# Mutating a minibinder against a Hirschia excinuclease ATPase subunit

The target is the excinuclease ATPase subunit from Hirschia.

Target sequence: MKISFKTLATSISSMCVVMAAAAPVAHAKSDIQLYSIEELLASEDFQTRLGDFKFTFGSEVLGTPLGIANVKHATNGIGKTDKSACQWAMISALLALKEEAQKLDGIAVEAIMSTATSADYVSATHYQCLTGHTNSRVLLKGTIVGLNE

Starting minibinder: MSIKEIISILLKIADDLEEETMDRAEELYDRKEENKENGENGEETEEIEEEIEILISIMKIIDPIKKALYALLQ

Here is the predicted structure of the unmutated complex.
């Protein structure tokens, strides 16, 4: 037998029944926003968490390819600006790429691009962030590379 | 197991819980929109809205817990 969220939701809903005003449907709030890579790389959070690992953005692969990684990270947007949540999501997604690279003994991740939509977003200057109702999401792919021999 | 390791495990658990809560909330927003497009707005939509309110409340609780755990690692 399982205790369902439905039971908990019903109990809490009894306290919140008074609000009848329907907000417009919020489905379109998964907006795509573009944020600066340069600003992200200069941020204190990036430098603290990732400053010693090499990331390059765009479509070029210069190192010896070891594999391709796809990652995503969503950050809780409650009580935060979209920019702050998106920067944290991007830093966390880059950390996930670094972790994938380490599994393959990679020294860098190259050709990093945003994959939030069906067409990959290739930019050396900006990344896509999907802002939803409660969170901001960054989806990336990158090519893990090793040393050129 | 050290205190630093315990805190790191708690942060991992909090991160995973927050991610799952956020994913569920976005799934429910999507289902609400699908029900509206299909003309199915009755009892299921009300139940979805109630669950979303709980998930948002959970998200409001998790963030300060994570901040406190990070402060303990300083």
């Amino acid at each position: 037998m399982k205790i369902s969220f439905k039971t908990l939701a019903t109990s809490i809903s009894s306290m919140c029944v008074v609000m009848a005003a329907a907000a417009p449907v919020a489905h379109a709030k998964s907006d795509i926003q573009l944020y600066s890579i340069e600003e992200l790389l200069a941020s204190e959070d990036f430098q603290t968490r990732l400053g010693d690992f090499k990331f390059t953005f765009g479509s070029e692969v210069l190192g010896t390819p070891l594999g391709i990684a796809n990652v995503k990270h969503a950050t809780n947007g409650i009580g935060k600006t979209d920019k702050s949540a998106c920067q944290w999501a991007m830093i966390s997604a880059l950390l996930a790429l670094k972790e994938e690279a380490q599994k393959l003994d990679g020294i860098a991740v190259e050709a990093i691009m945003s994959t939030a939509t069906s067409a990959d977003y290739v930019s050396a200057t900006h990344y896509q962030c999907l802002t939803g109702h409660t969170n901001s999401r960054v989806l990336l792919k990158g090519t893990i590379v090793g040393l050129n021999e | 197991m050290s205190i630093k390791e315990i805190i790191s495990i708690l942060l991992k658990i909090a991160d995973d819980l927050e991610e799952e809560t956020m994913d569920r909330a976005e799934e429910l927003y999507d289902r609400k929109e699908e029900n509206k497009e299909n003309g199915e707005n009755g009892e299921e939509t009300e139940e979805i809205e109630e669950e979303i309110e709980i998930l948002i409340s959970i998200m409001k609780i998790i963030d300060p817990i994570k901040k406190a755990l990070y402060a303990l690692l300083q």

All structures and binding outcomes here are computed predictions, and none comes from an experiment.

## Round 1: E to K at position 26, E to A at position 50

Together, these mutations are predicted to weaken binding, so the starting design remains the running best. In the binder's first helix, E26 hydrogen-bonds to the backbone of target H133 and T134, while E50, in the second, makes no lasting contact. The mutant cannot be placed reliably. Lysine's inability to accept hydrogen bonds is a likely cause, though neither mutation is tested alone.

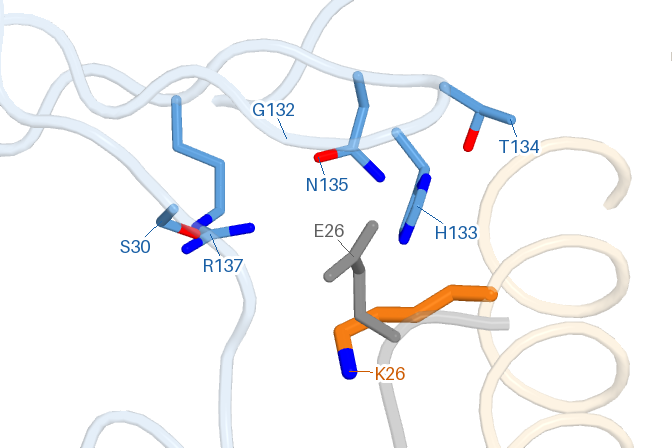
E to K at position 26 near target H133 and T134, with the old side chain gray, the new one orange and target residues blue. Dashes in these pictures mark polar contacts in a single prediction; some don't hold up in repeat predictions, and the text doesn't count them.

## Round 2: M to S at position 22

Computed binding goes up, and S22 is carried forward. Methionine lies against target A74, T75, N76 and N135. Serine keeps the N135 contact and adds a backbone hydrogen bond to target T134. The binder shifts, and its D15 gains hydrogen bonds to target H73 and W88, suggesting that a smaller residue lets the helix settle better.

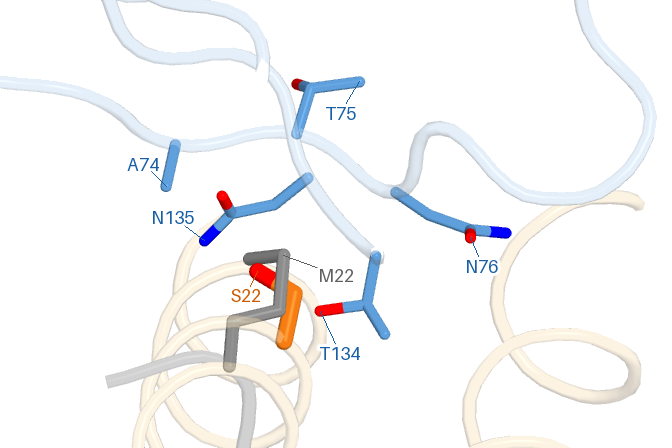
M to S at position 22, beside target N76, T134 and N135.

## Round 3: E to R at position 18

This mutation is predicted to destabilize the complex greatly and is dropped. Glutamate rests against target N76, whereas arginine leaves the binder without a convincing placement. A longer, positive side chain may fit poorly near target K80.

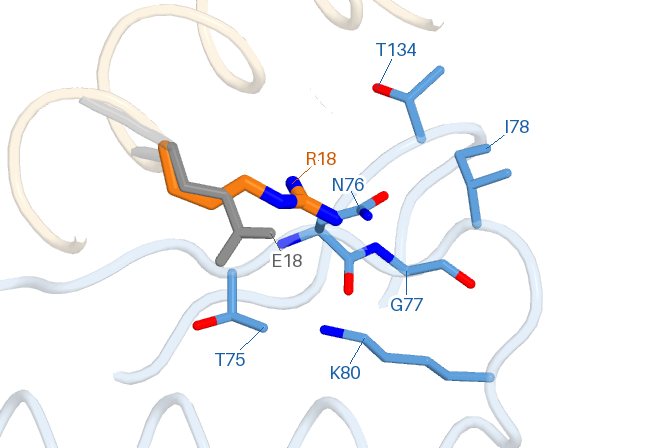
E to R at position 18, overlaid on the earlier pose near target N76 and K80.

## Round 4: S to Y at position 22

Computed binding falls sharply, so serine stays. S22 sits against target T134 and N135, and with tyrosine no dependable arrangement emerges. The ring is probably too bulky for this spot.

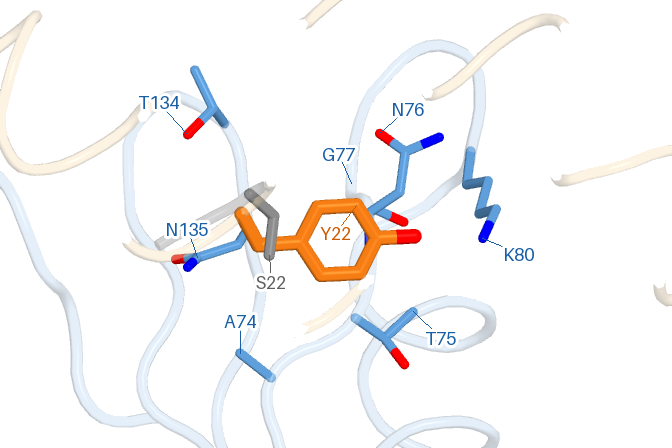
S to Y at position 22, overlaid on the earlier pose near target N76, T134 and N135.

## Round 5: E to H at position 26

Histidine is predicted to weaken binding severely and is discarded. Glutamate hydrogen-bonds to the target loop at H133 and T134, while the mutant's position is uncertain. A mostly neutral ring seems a poor substitute for a carboxylate, which can accept several hydrogen bonds at once.

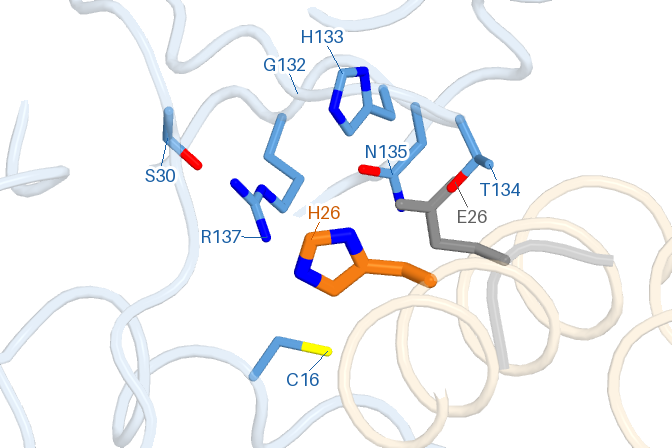
E to H at position 26, beside target G132, H133, T134 and N135.

## Round 6: D to T at positions 15 and 23

Computed binding drops steeply, and both aspartates stay. Binder D15 forms a salt bridge with target R49 and hydrogen-bonds to H73, W88 and S92. Binder D23 pairs with target K72 and hydrogen-bonds to N135. The mutant has no trustworthy docked structure. Neutral threonines cannot form either salt bridge, a plausible cause, but their separate effects are unknown.

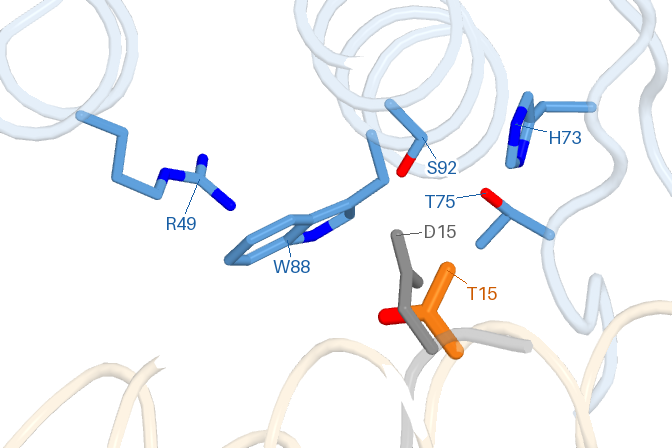
D to T at position 15, among target R49, H73, W88 and S92.

## Round 7: E to D at position 18

This mutation is predicted to strengthen binding greatly, and D18 joins the running best. Where glutamate only leans on target N76, aspartate also hydrogen-bonds to its backbone and side chain. Being one carbon shorter apparently puts the same charged group at a better distance. Binder L11 and E19 also gain contacts with target R49 and K72, respectively.

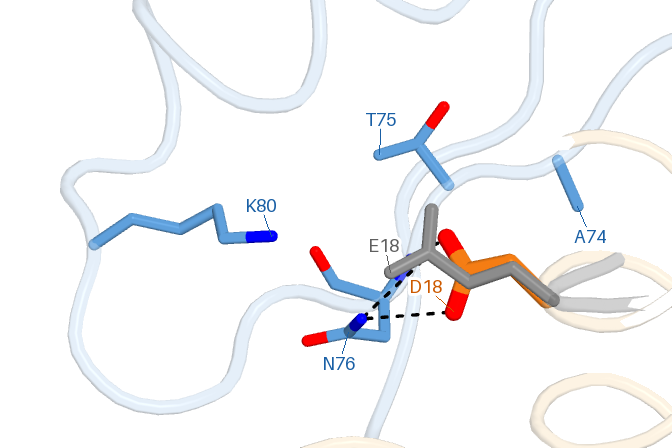
E to D at position 18, beside target T75 and N76.

## Round 8: D to E at position 15

Computed binding goes down, so D15 remains. Glutamate preserves the salt bridge to target R49 and the contacts with W88, but loses the hydrogen bonds to H73 and S92. Charge alone seems insufficient here, and the extra length probably spoils the fit.

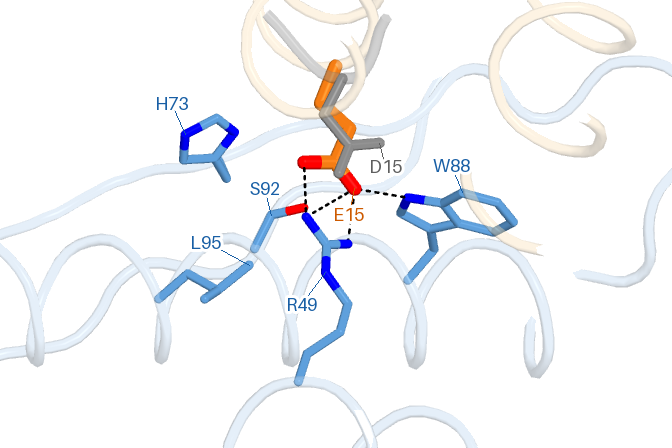
D to E at position 15, among target R49, H73, W88 and S92.

## Round 9: D to S at position 16, S to K at position 22

The pair is predicted to destabilize the complex severely and is set aside. Binder D16 only grazes target H73, whereas S22 nestles against target N76 and hydrogen-bonds to T134 and N135. The mutant cannot be positioned with confidence. Crowding by lysine would match the pattern of methionine and tyrosine, although position 16 may contribute.

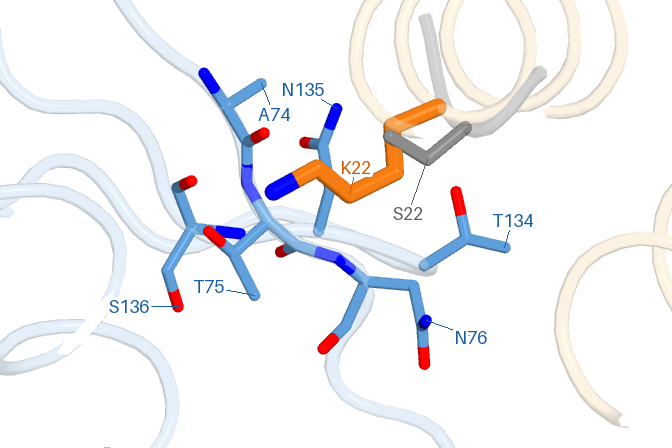
S to K at position 22, overlaid on the earlier pose near target N76, T134 and N135.

## Round 10: L to G at position 11

Computed binding is about the same, and the running best keeps leucine. Its contact with target R49 disappears with glycine, while binder Y70 gains a hydrogen bond to that arginine. Either the leucine adds little or such adjustments compensate.

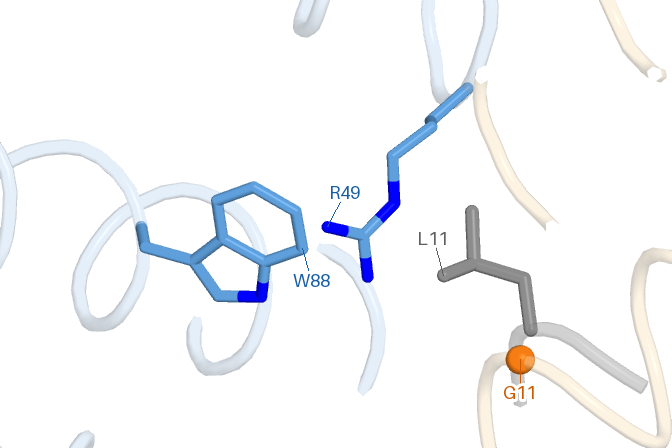
L to G at position 11, near target R49 and W88.

## Round 11: D to N at position 18

Asparagine is predicted to weaken binding greatly and is not kept. It still hydrogen-bonds to target N76, but loses aspartate's backbone bond and close fit there. Binder D15 also loses its bonds to target H73 and S92. Since the two side chains are similar in size, the charged carboxylate appears to matter.

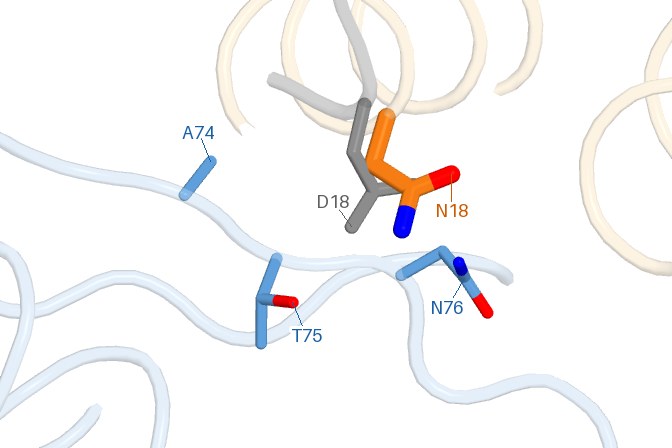
D to N at position 18, beside target A74, T75 and N76.

## Round 12: E to V at position 20, A to G at position 25

These mutations are predicted to stabilize the complex, and both are carried forward. Position 20 has no persistent target contact before or after. Binder A25 presses on target T134, which glycine only brushes. The binder shifts, its E26 gaining a backbone hydrogen bond to T134 and its M59 settling against the same residue. Removing a methyl group may make room for this, but neither mutation can be credited alone.

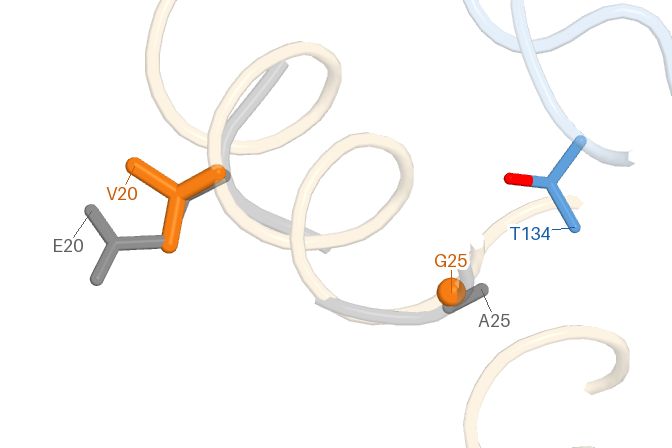
A to G at position 25 and E to V at position 20, with target T134 and the old binder overlaid on the new pose.

## Round 13: Y to K at position 70

Computed binding holds roughly steady, so Y70 stays. Tyrosine lies against target D45, R49 and W88 and hydrogen-bonds to R49. Lysine gives up R49 but forms a salt bridge with D45, apparently an even trade.

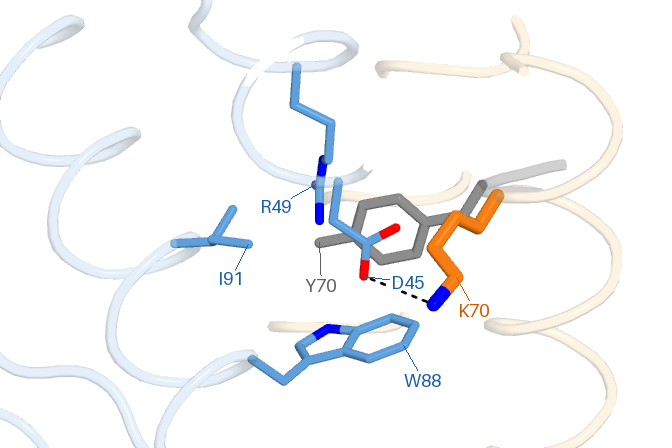
Y to K at position 70, among target D45, R49 and W88.

## Round 14: E to L at position 26, Q to L at position 74

Computed binding plunges, and neither mutation is kept. E26 hydrogen-bonds to the backbone of target H133, T134 and N135, while L26 touches only target R137 in a shifted complex. At the binder's tip, position 74 trades target E44 for T48. Losing the loop bonds is the likelier cause, given round 5, though this pair cannot prove it.

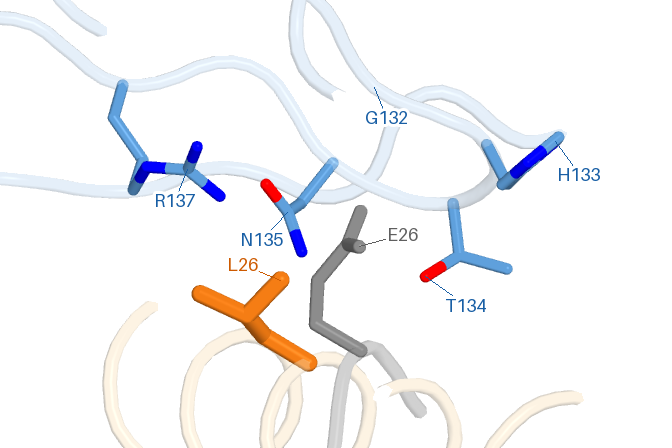
E to L at position 26, near target H133, T134, N135 and R137.

## Round 15: D to E at position 18

Restoring glutamate is predicted to weaken binding sharply, so D18 stays. Glutamate still touches target N76 but no longer hydrogen-bonds to it. The binder shifts, and its E19 loses a bond to the backbone of target A74. As in round 7, side-chain length looks decisive.

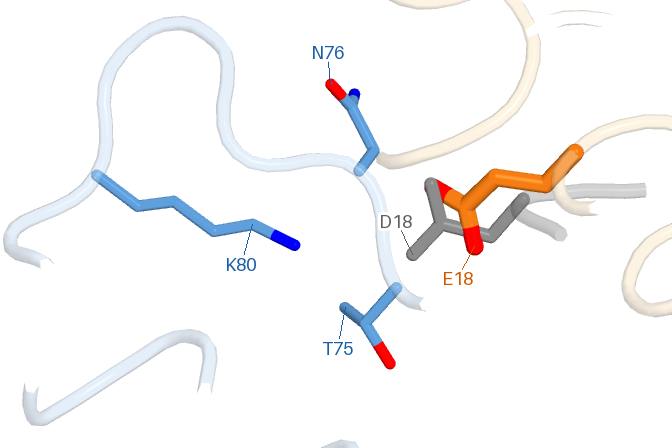
D to E at position 18, beside target T75, N76 and K80.

## Round 16: D to W at position 30, Y to F at position 70

Computed binding is essentially unchanged, and the running best stands. Binder D30 skims target K29, whereas tryptophan rests on target H27. Phenylalanine loses tyrosine's hydrogen bond to target R49 but keeps its other contacts and adds E44 and T48. The hydroxyl may be dispensable, or the mutations may offset each other.

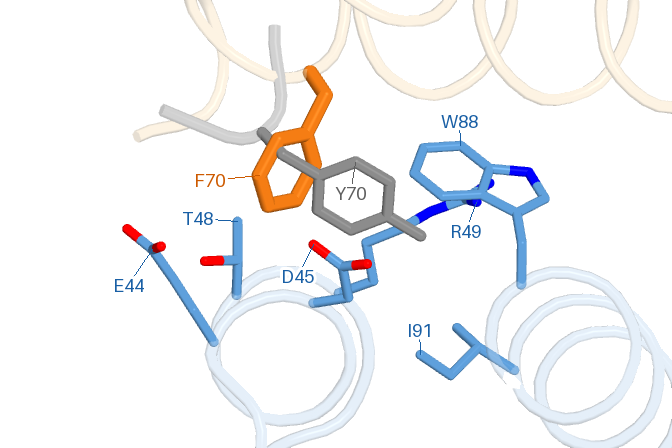
Y to F at position 70, among target E44, D45, T48, R49 and W88.

## The final design

The overall best comes from round 12 and is predicted to bind far more strongly than the start. It carries E to D at position 18, E to V at position 20, M to S at position 22 and A to G at position 25.

Final sequence: MSIKEIISILLKIADDLDEVTSDRGEELYDRKEENKENGENGEETEEIEEEIEILISIMKIIDPIKKALYALLQ

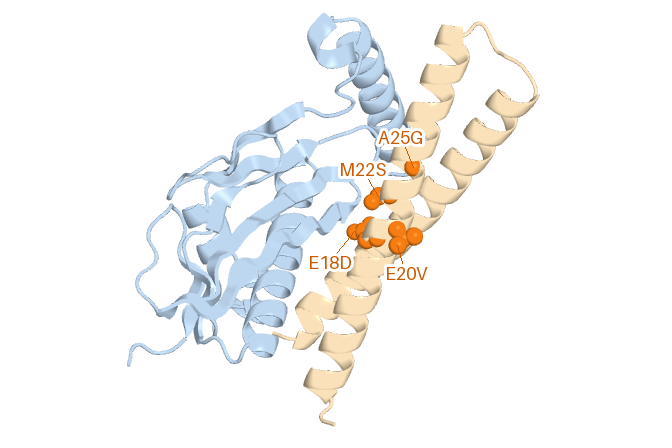
The final complex, with the target pale blue, the binder pale orange and side chains that differ from the start as orange spheres.

## What this target wants

The predictions favor precisely placed acidic side chains on the binder's first helix. D15 meets target R49 and S92, D18 grips target N76, and E26 bonds to the target backbone from H133 to N135. Binder E19 and D23 add salt bridges to target K72, though neither is tested alone. Position 22 favors a small, polar serine, and V20 with G25 helps as a pair.

On the second helix, I56, M59 and K60 cover target I78, and D63 pairs with target K80, all untested by mutation. Binder positions 11 and 70 tolerate the substitutions tried.

The predictions argue against bulk at position 22, lengthening the aspartates at 15 or 18, and giving up the carboxylate at 18 or 26.